Client: This site on a bacterial DUF1643 domain-containing protein mixes greasy helical side chains with polar groups and exposed loop backbone. How does a nanobody cover the first while satisfying the rest?

The target is: MIKDAIFSPCGQYRYSLSRVWDESKPYALFIGLNPSYADAENDDRTLSRCISFAKNWGYGGVYMANLFAFVHTQRHEMMKAPDPIGIDNDSHLIRLIAGAGLVVAAWGNEGRHLKRSAVVRQLLPETTMCFVLNATGEPKHPLYMKNDSVLIPLS

The starting nanobody is: EVQLVESGGGLVQPGGSLRLSCAASGFTISSYALHWVRQAPGKGLEWIGRISKEGTTFYAPSLKSLVTISRDNSKNTLYLQMNSLRAEDTATYYCVRFNDTPGRHGESHWGQGTTVTVSS

Predicted complex (target, then binder):
Amino acid sequence: MIKDAIFSPCGQYRYSLSRVWDESKPYALFIGLNPSYADAENDDRTLSRCISFAKNWGYGGVYMANLFAFVHTQRHEMMKAPDPIGIDNDSHLIRLIAGAGLVVAAWGNEGRHLKRSAVVRQLLPETTMCFVLNATGEPKHPLYMKNDSVLIPLS
Amino acid sequence: EVQLVESGGGLVQPGGSLRLSCAASGFTISSYALHWVRQAPGKGLEWIGRISKEGTTFYAPSLKSLVTISRDNSKNTLYLQMNSLRAEDTATYYCVRFNDTPGRHGESHWGQGTTVTVSS
């Protein structure tokens, strides 16, 4: 399995995280809220869940991106940060979306912070999927979904 | 074959205006959302905005007052009008149709880009 991650020079922002097990197949891109502790060497529960989904769906890799690139295990601390998005985050999102075989939105209700989900939704392909929409209209985070969950259109 | 070809770039003075064109072939532009993206020298990609297949536009908040996206369906052409140009608007401008076929690797369609230089 090929593992990689792209951080800001200071390490406070993670713009992408990847696990690739079959380069001959397309990758799935999951867009979450913000990164926690996973890096090039270490997986977290969210990444492990996304890998399982992508393998079950027949993809050859996972890329993880986020609405906010600010690294923190607690979302309320990320929301307090002066710049939770990160200066290079939109550039990485554009590139990862353009190369993806599947885009899955999974950032949860806090995606409304700074109206960020509203802006990013306009950037996404019309074929973007999600697991389920919360009552707020925001897509549910993958950690809360069962392994046999199916995707629905985000819009 | 899907193709996108940008034109209309060039040298323009600060405060000036410019309209870029993106000629589409191999598909009907009113059937797809289309985007404008730019890349300044030495910088990352920047999303400018989109036009939906229904004709609804949305813009990056920082550019909303400076740009207008439109299209002419009879000419199968997308436009980007830029006003009050500044040196920071110097970039290569691309039109993009993002991947609309689930499960297919990397089938987003980009033009070659057209370069705008804002300089006195």
């Amino acid at each position: 399995m090929i593992k990689d991650a792209i951080f800001s020079p200071c390490g406070q922002y993670r713009y992408s995280l990847s696990r690739v097990w079959d380069e001959s197949k397309p990758y799935a891109l999951f867009i979450g809220l913000n990164p926690s502790y996973a890096d090039a060497e270490n997986d977290d529960r969210t990444l492990s869940r996304c890998i399982s989904f992508a393998k079950n769906w027949g993809y050859g890799g996972v890329y993880m991106a986020n609405l906010f690139a600010f690294v923190h295990t607690q979302r309320h601390e990320m929301m307090k940060a002066p710049d939770p998005i990160g200066i290079d985050n939109d550039s990485h999102l554009i590139r990862l979306i353009a190369g993806a075989g599947l885009v899955v939105a999974a950032w949860g209700n806090e995606g409304r912070h700074l109206k960020r989900s509203a802006v990013v939704r306009q950037l996404l392909p019309e074929t973007t999927m999600c697991f389920v929409l919360n009552a707020t209209g925001e897509p549910k985070h993958p950690l809360y979904m069962k392994n046999d969950s199916v995707l629905i259109p985000l819009s | 074959e899907v193709q996108l070809v940008e034109s209309g770039g060039g040298l323009v003075q600060p405060g000036g205006s410019l309209r870029l064109s993106c000629a589409a072939s191999g598909f009907t532009i009113s059937s797809y959302a289309l985007h404008w993206v730019r890349q300044a020298p030495g910088k990352g990609l920047e999303w400018i905005g989109r036009i939906s297949k229904e004709g609804t536009t949305f813009y990056a908040p920082s550019l909303k007052s400076l740009v207008t996206i439109s299209r002419d369906n009879s000419k199968n052409t997308l436009y980007l009008q830029m006003n009050s140009l500044r040196a920071e608007d110097t970039a290569t401008y691309y039109c993009v149709r993002f991947n609309d076929t689930p499960g297919r690797h990397g089938e987003s369609h980009w033009g070659q880009g057209t370069t705008v230089t804002v300089s006195s």

Consultant: Every structure and binding verdict here comes from prediction, with nothing measured. Numbering is sequential along each chain, with no antibody scheme. Initially, the binder's framework and CDR3 cover target I94, A98 and L123, while CDR2 meets target Q122 and E126. Each design is compared with the best so far, the template.

Client: Does R104P give the target a stronger partner than the starting design?

Consultant: Yes, a stronger predicted partner, and it becomes the template. In CDR3, arginine only grazes target P26 and G101, whereas proline rests against P26, although binder W110 loses target I94. A compact ring may suit this spot better than a long, charged chain.

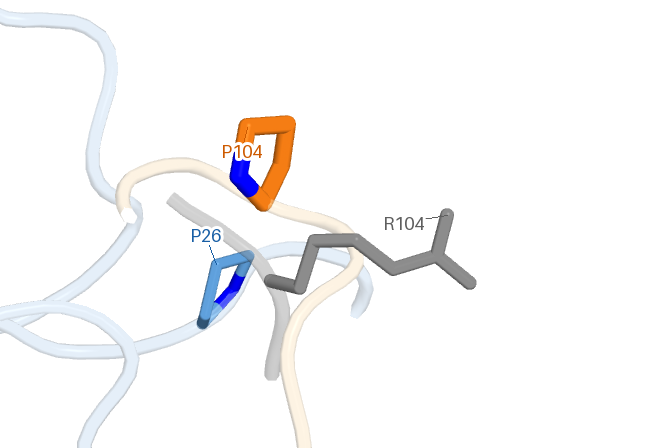
R104P is shown with the old side chain in gray, the new one in orange and target P26 in blue. Dashes in these pictures mark polar contacts in a single prediction; some don't hold up in repeat predictions, and the text doesn't count them.

Client: What do R50S and F58M do to binding?

Consultant: They greatly impair predicted binding. In the template, both CDR2 residues engage target Q122, the arginine by a hydrogen bond and the phenylalanine by packing. The variant has no reliable pose, perhaps because both holds on Q122 are disturbed, but their shares cannot be separated.

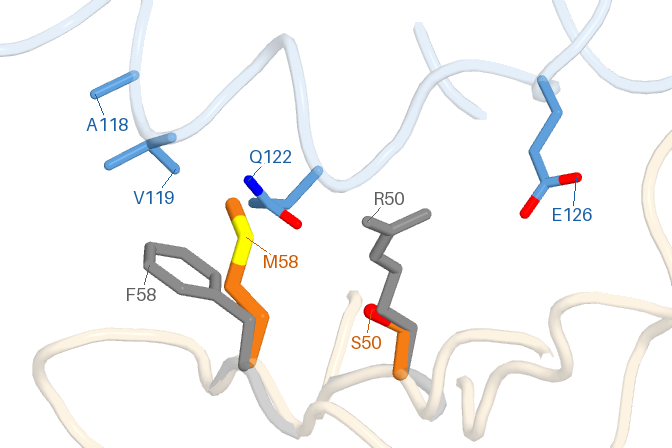
R50S and F58M are overlaid on the template's pose beside target A118, V119, Q122 and E126.

Client: Does the design with N99R and P104R outperform the template?

Consultant: No, it is predicted to underperform badly, with no dependable placement. In the template's CDR3, N99 hydrogen-bonds to the backbone of target A100 and, through its own backbone, to T127, while P104 meets target P26. Since P104R merely restores the starting residue, suspicion falls on N99R, which may be too long to fit against the target loop.

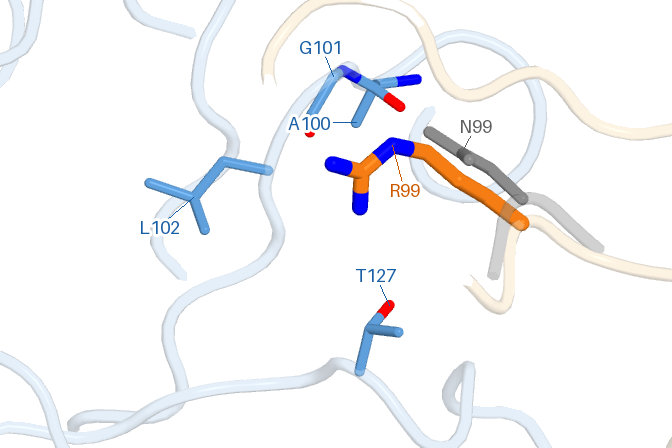
N99R is overlaid on the template's pose near target A100, G101, L102 and T127.

Client: Is R50A enhancing, neutral or detrimental for affinity?

Consultant: Strongly detrimental, by prediction. Alanine cannot replace the arginine's hydrogen bond to target Q122, and no convincing complex forms. This single mutation suggests that binder position 50 needs a polar group reaching that glutamine.

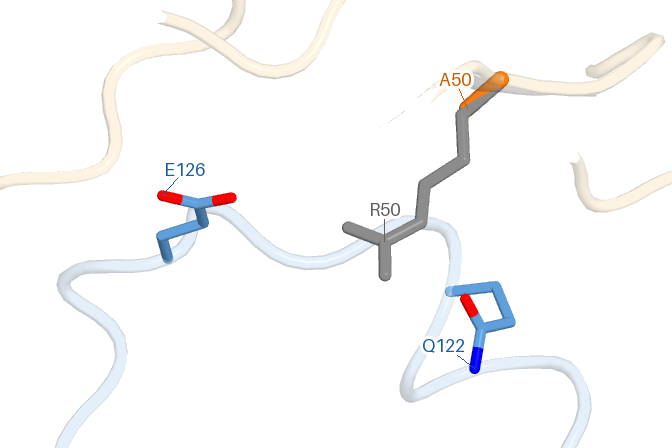
R50A is superimposed on the template's pose beside target Q122 and E126.

Client: How do D100S and S108T look for binding?

Consultant: Promising: predicted binding improves, and both CDR3 mutations join the template. Binder residue 100 only skims target T127 either way, and threonine, like serine, lies against target A98 and hydrogen-bonds to its backbone. These unchanged contacts do not explain the gain, which could come from the lost charge, the added methyl or both.

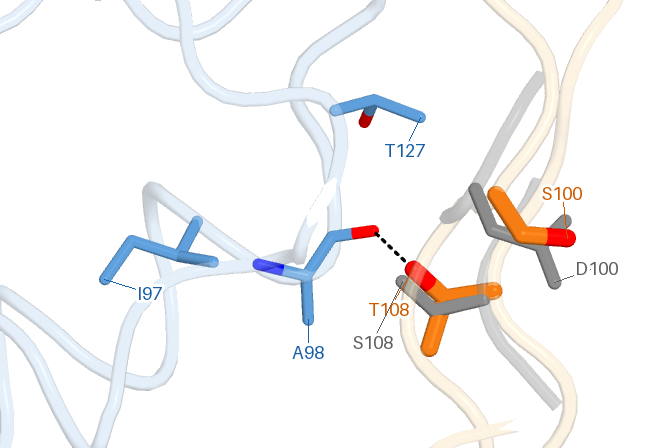
S108T and D100S appear with target I97, A98 and T127.

Client: Do F58Q and P104W give better affinity than the template has?

Consultant: No, far poorer predicted affinity. They replace the binder's rings on target Q122 and P26, and the variant cannot be placed with confidence. Lost aromatic packing or excess tryptophan bulk could be responsible.

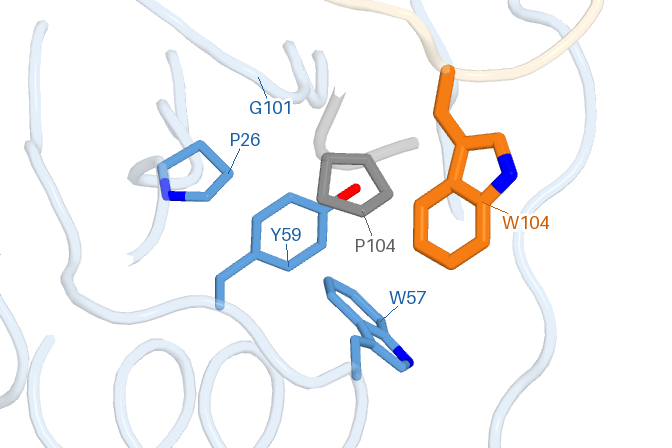
P104W is overlaid on the template's pose among target P26, W57, Y59 and G101.

Client: Does F98E make the nanobody a stronger partner?

Consultant: No, a much weaker one in the prediction. F98 in CDR3 sits on target I97, A98, L123 and P125, all nonpolar. With glutamate there is no trustworthy pose, probably because burying a charge on that patch is costly.

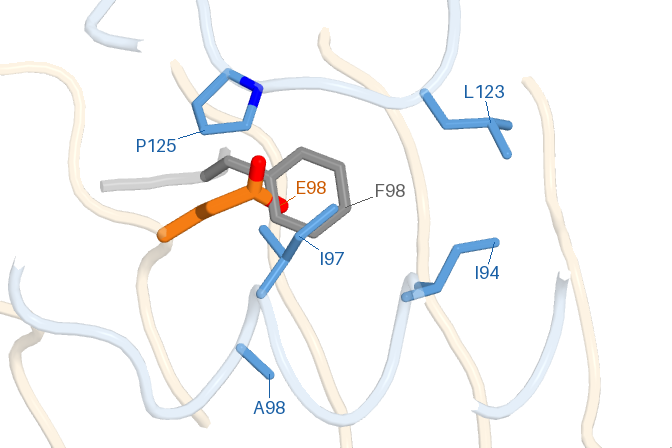
F98E is shown with target I94, I97, A98, L123 and P125.

Client: Explain what G103I does to binding.

Consultant: It impairs modelled binding. This CDR3 glycine brushes target Y59 and G101, and isoleucine only brushes G101. Such faint contacts explain little, though the loop may need a backbone shape that glycine adopts more easily.

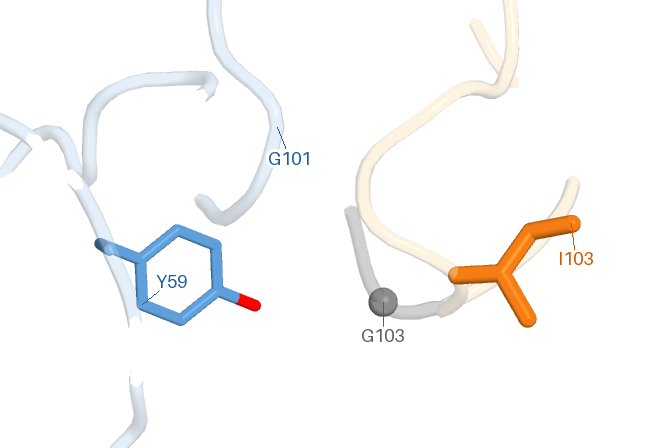
G103I appears beside target Y59 and G101.

Client: Does the variant with A33K and R50N outperform the template?

Consultant: Yes, it is predicted to outperform, and both mutations carry forward. In CDR1, lysine lies against target E126 as alanine does, adding a complementary charge but no modelled salt bridge. Binder N50 gives up arginine's packing on target Q122 yet keeps hydrogen bonds to its backbone and side chain, which serine and alanine presumably cannot manage. Elsewhere, binder F98 loses target P125, and binder N99 its bond to target T127. Neither mutation can take the credit alone.

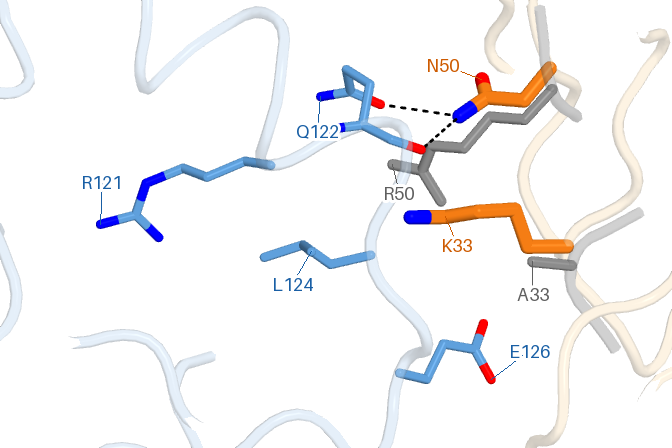
R50N and A33K are shown with target R121, Q122, L124 and E126.

Client: How would you classify the effect of K53R with F98V on affinity?

Consultant: Severely detrimental, as computed. In the template, K53 in CDR2 forms a salt bridge with target E126, and binder F98 covers target I94, I97 and A98. The variant has no settled pose. Arginine keeps the charge, so the undersized valine is the likelier cause, though that is untested alone.

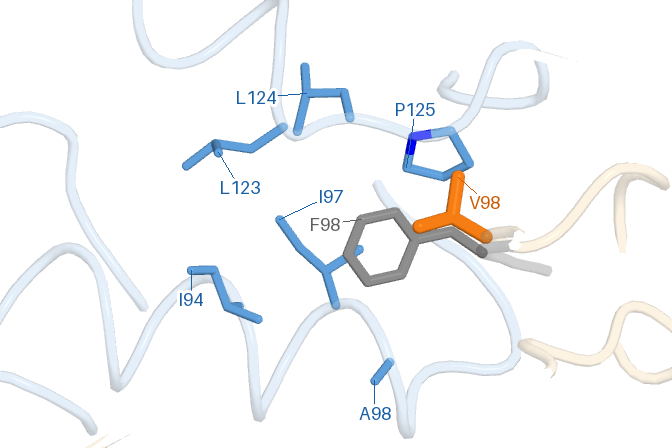
F98V appears among target I94, I97, A98, L123, L124 and P125.

Client: How does binding look with K33A and F98D?

Consultant: Poor; predicted binding deteriorates sharply. The binder loses its lysine beside target E126 and offers a carboxylate to target I94, I97 and A98, and no credible pose emerges. This echoes F98E, although K33A may contribute.

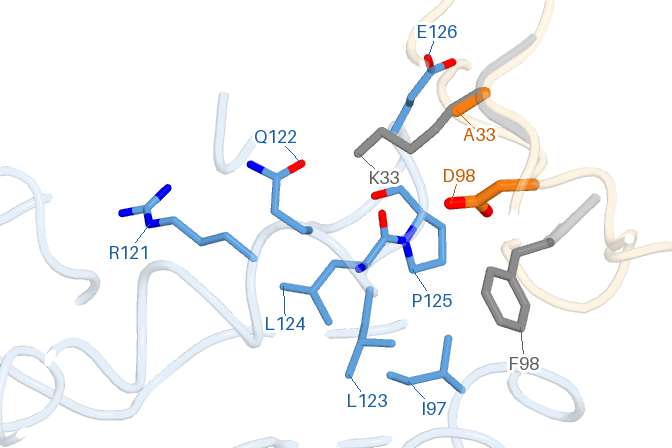
F98D and K33A are laid over the template's pose near target I97, L123, P125 and E126.

Client: Does P104A give better affinity than the template?

Consultant: No, about equal predicted affinity, so proline stays. Alanine leaves target P26 and only grazes A100 and G101, but binder H105 now settles on P26. That neighbour may compensate for the missing ring.

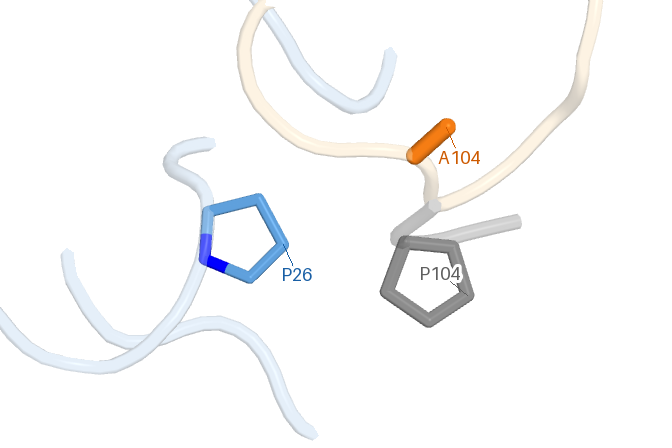
P104A is shown next to target P26.

Client: Do N99G and T108W give the target a stronger partner?

Consultant: No, a far weaker one is expected. Glycine drops the hydrogen bond to the backbone of target A100. Tryptophan contacts target I94 and A98 but lacks threonine's bond to the A98 backbone. The binder shifts: its W47 gains target V119, while its H35 loses target L123 and its F98 loses target I97 and A98. Missing anchors, added bulk or both may displace it.

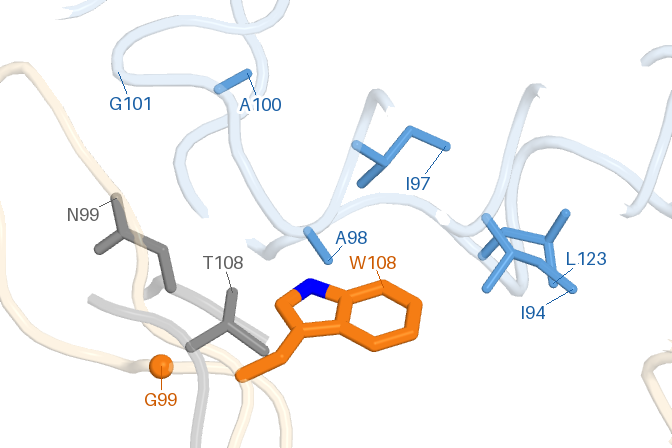
T108W and N99G appear with target I94, I97, A98, A100, G101 and L123.

Client: What happens to binding with H35F and P102N?

Consultant: They impair it in the prediction. Residue 35 in CDR1 meets target L123 either way. In CDR3, asparagine trades proline's packing on target T127 for hydrogen bonds to its backbone and side chain, and touches target L102. Binder K33, F98 and N99 also gain contacts, but binder N50 loses its bond to the side chain of target Q122, and binder P61 leaves target V119. Those losses may outweigh the gains, though the contacts give no clear answer.

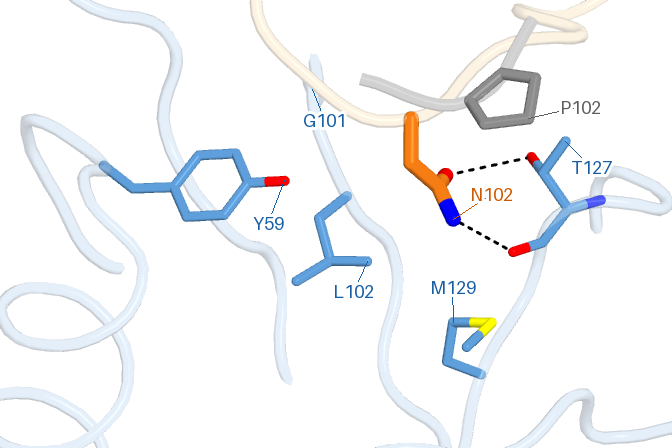
P102N is shown among target Y59, G101, L102, T127 and M129.

Client: Does the design with F58D and P104I outperform the template?

Consultant: No, it is modelled to underperform by a wide margin. Aspartate still touches target Q122, and isoleucine adds target Y59 to the P26 contact. Binder F98 and N99 even regain target P125 and T127, so the contacts do not account for the drop. Replacing an aromatic ring with a partly buried charge is one possible cause.

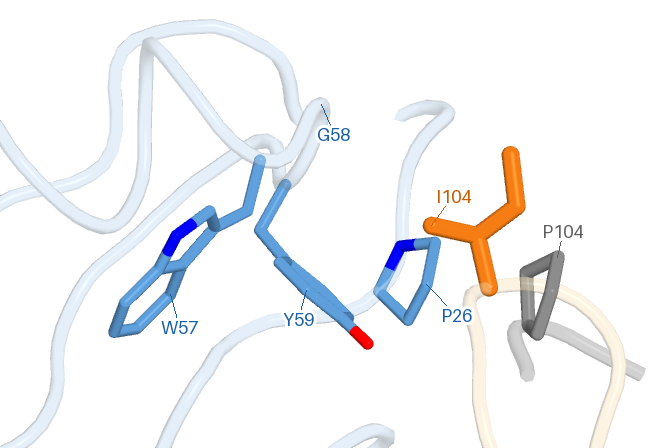
P104I appears beside target P26, W57, G58 and Y59.

Client: Which design is best overall?

Consultant: The one carrying A33K, R50N, D100S, R104P and S108T. It is predicted to bind far better than the start, with a confidently modelled interface.

Its sequence is: EVQLVESGGGLVQPGGSLRLSCAASGFTISSYKLHWVRQAPGKGLEWIGNISKEGTTFYAPSLKSLVTISRDNSKNTLYLQMNSLRAEDTATYYCVRFNSTPGPHGETHWGQGTTVTVSS

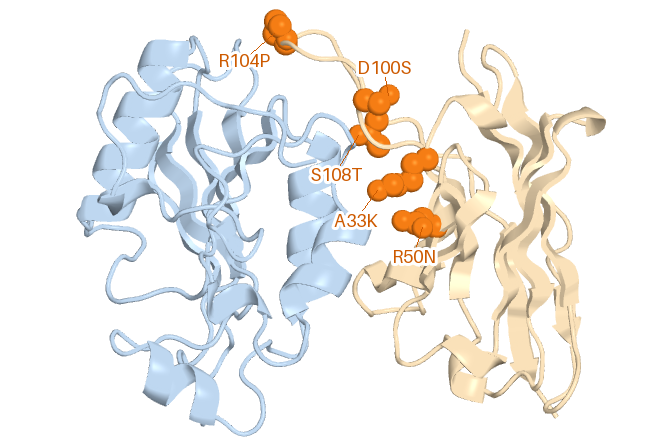
The final complex shows the target in pale blue and the binder in pale orange, with side chains that differ from the start as orange spheres.

Client: What does this target want from a binder?

Consultant: The predictions favor large nonpolar side chains over its helices, with binder F98 on target I94, I97 and A98, supported by framework L45, W47 and W110. Around them, they favor compact hydrogen-bonding residues: binder N50 for target Q122, and binder N99 and T108 for the backbone of target A100 and A98. Binder K33 and K53 supply positive charge beside target E126. In CDR3, glycine suits position 103, and proline or alanine suits 104.

They disfavor acidic residues at binder position 98, very short side chains at 50 and isoleucine at 103. Keeping binder F58, and avoiding valine at 98 or tryptophan at 104 and 108, also looks prudent, though that evidence comes only from paired mutations.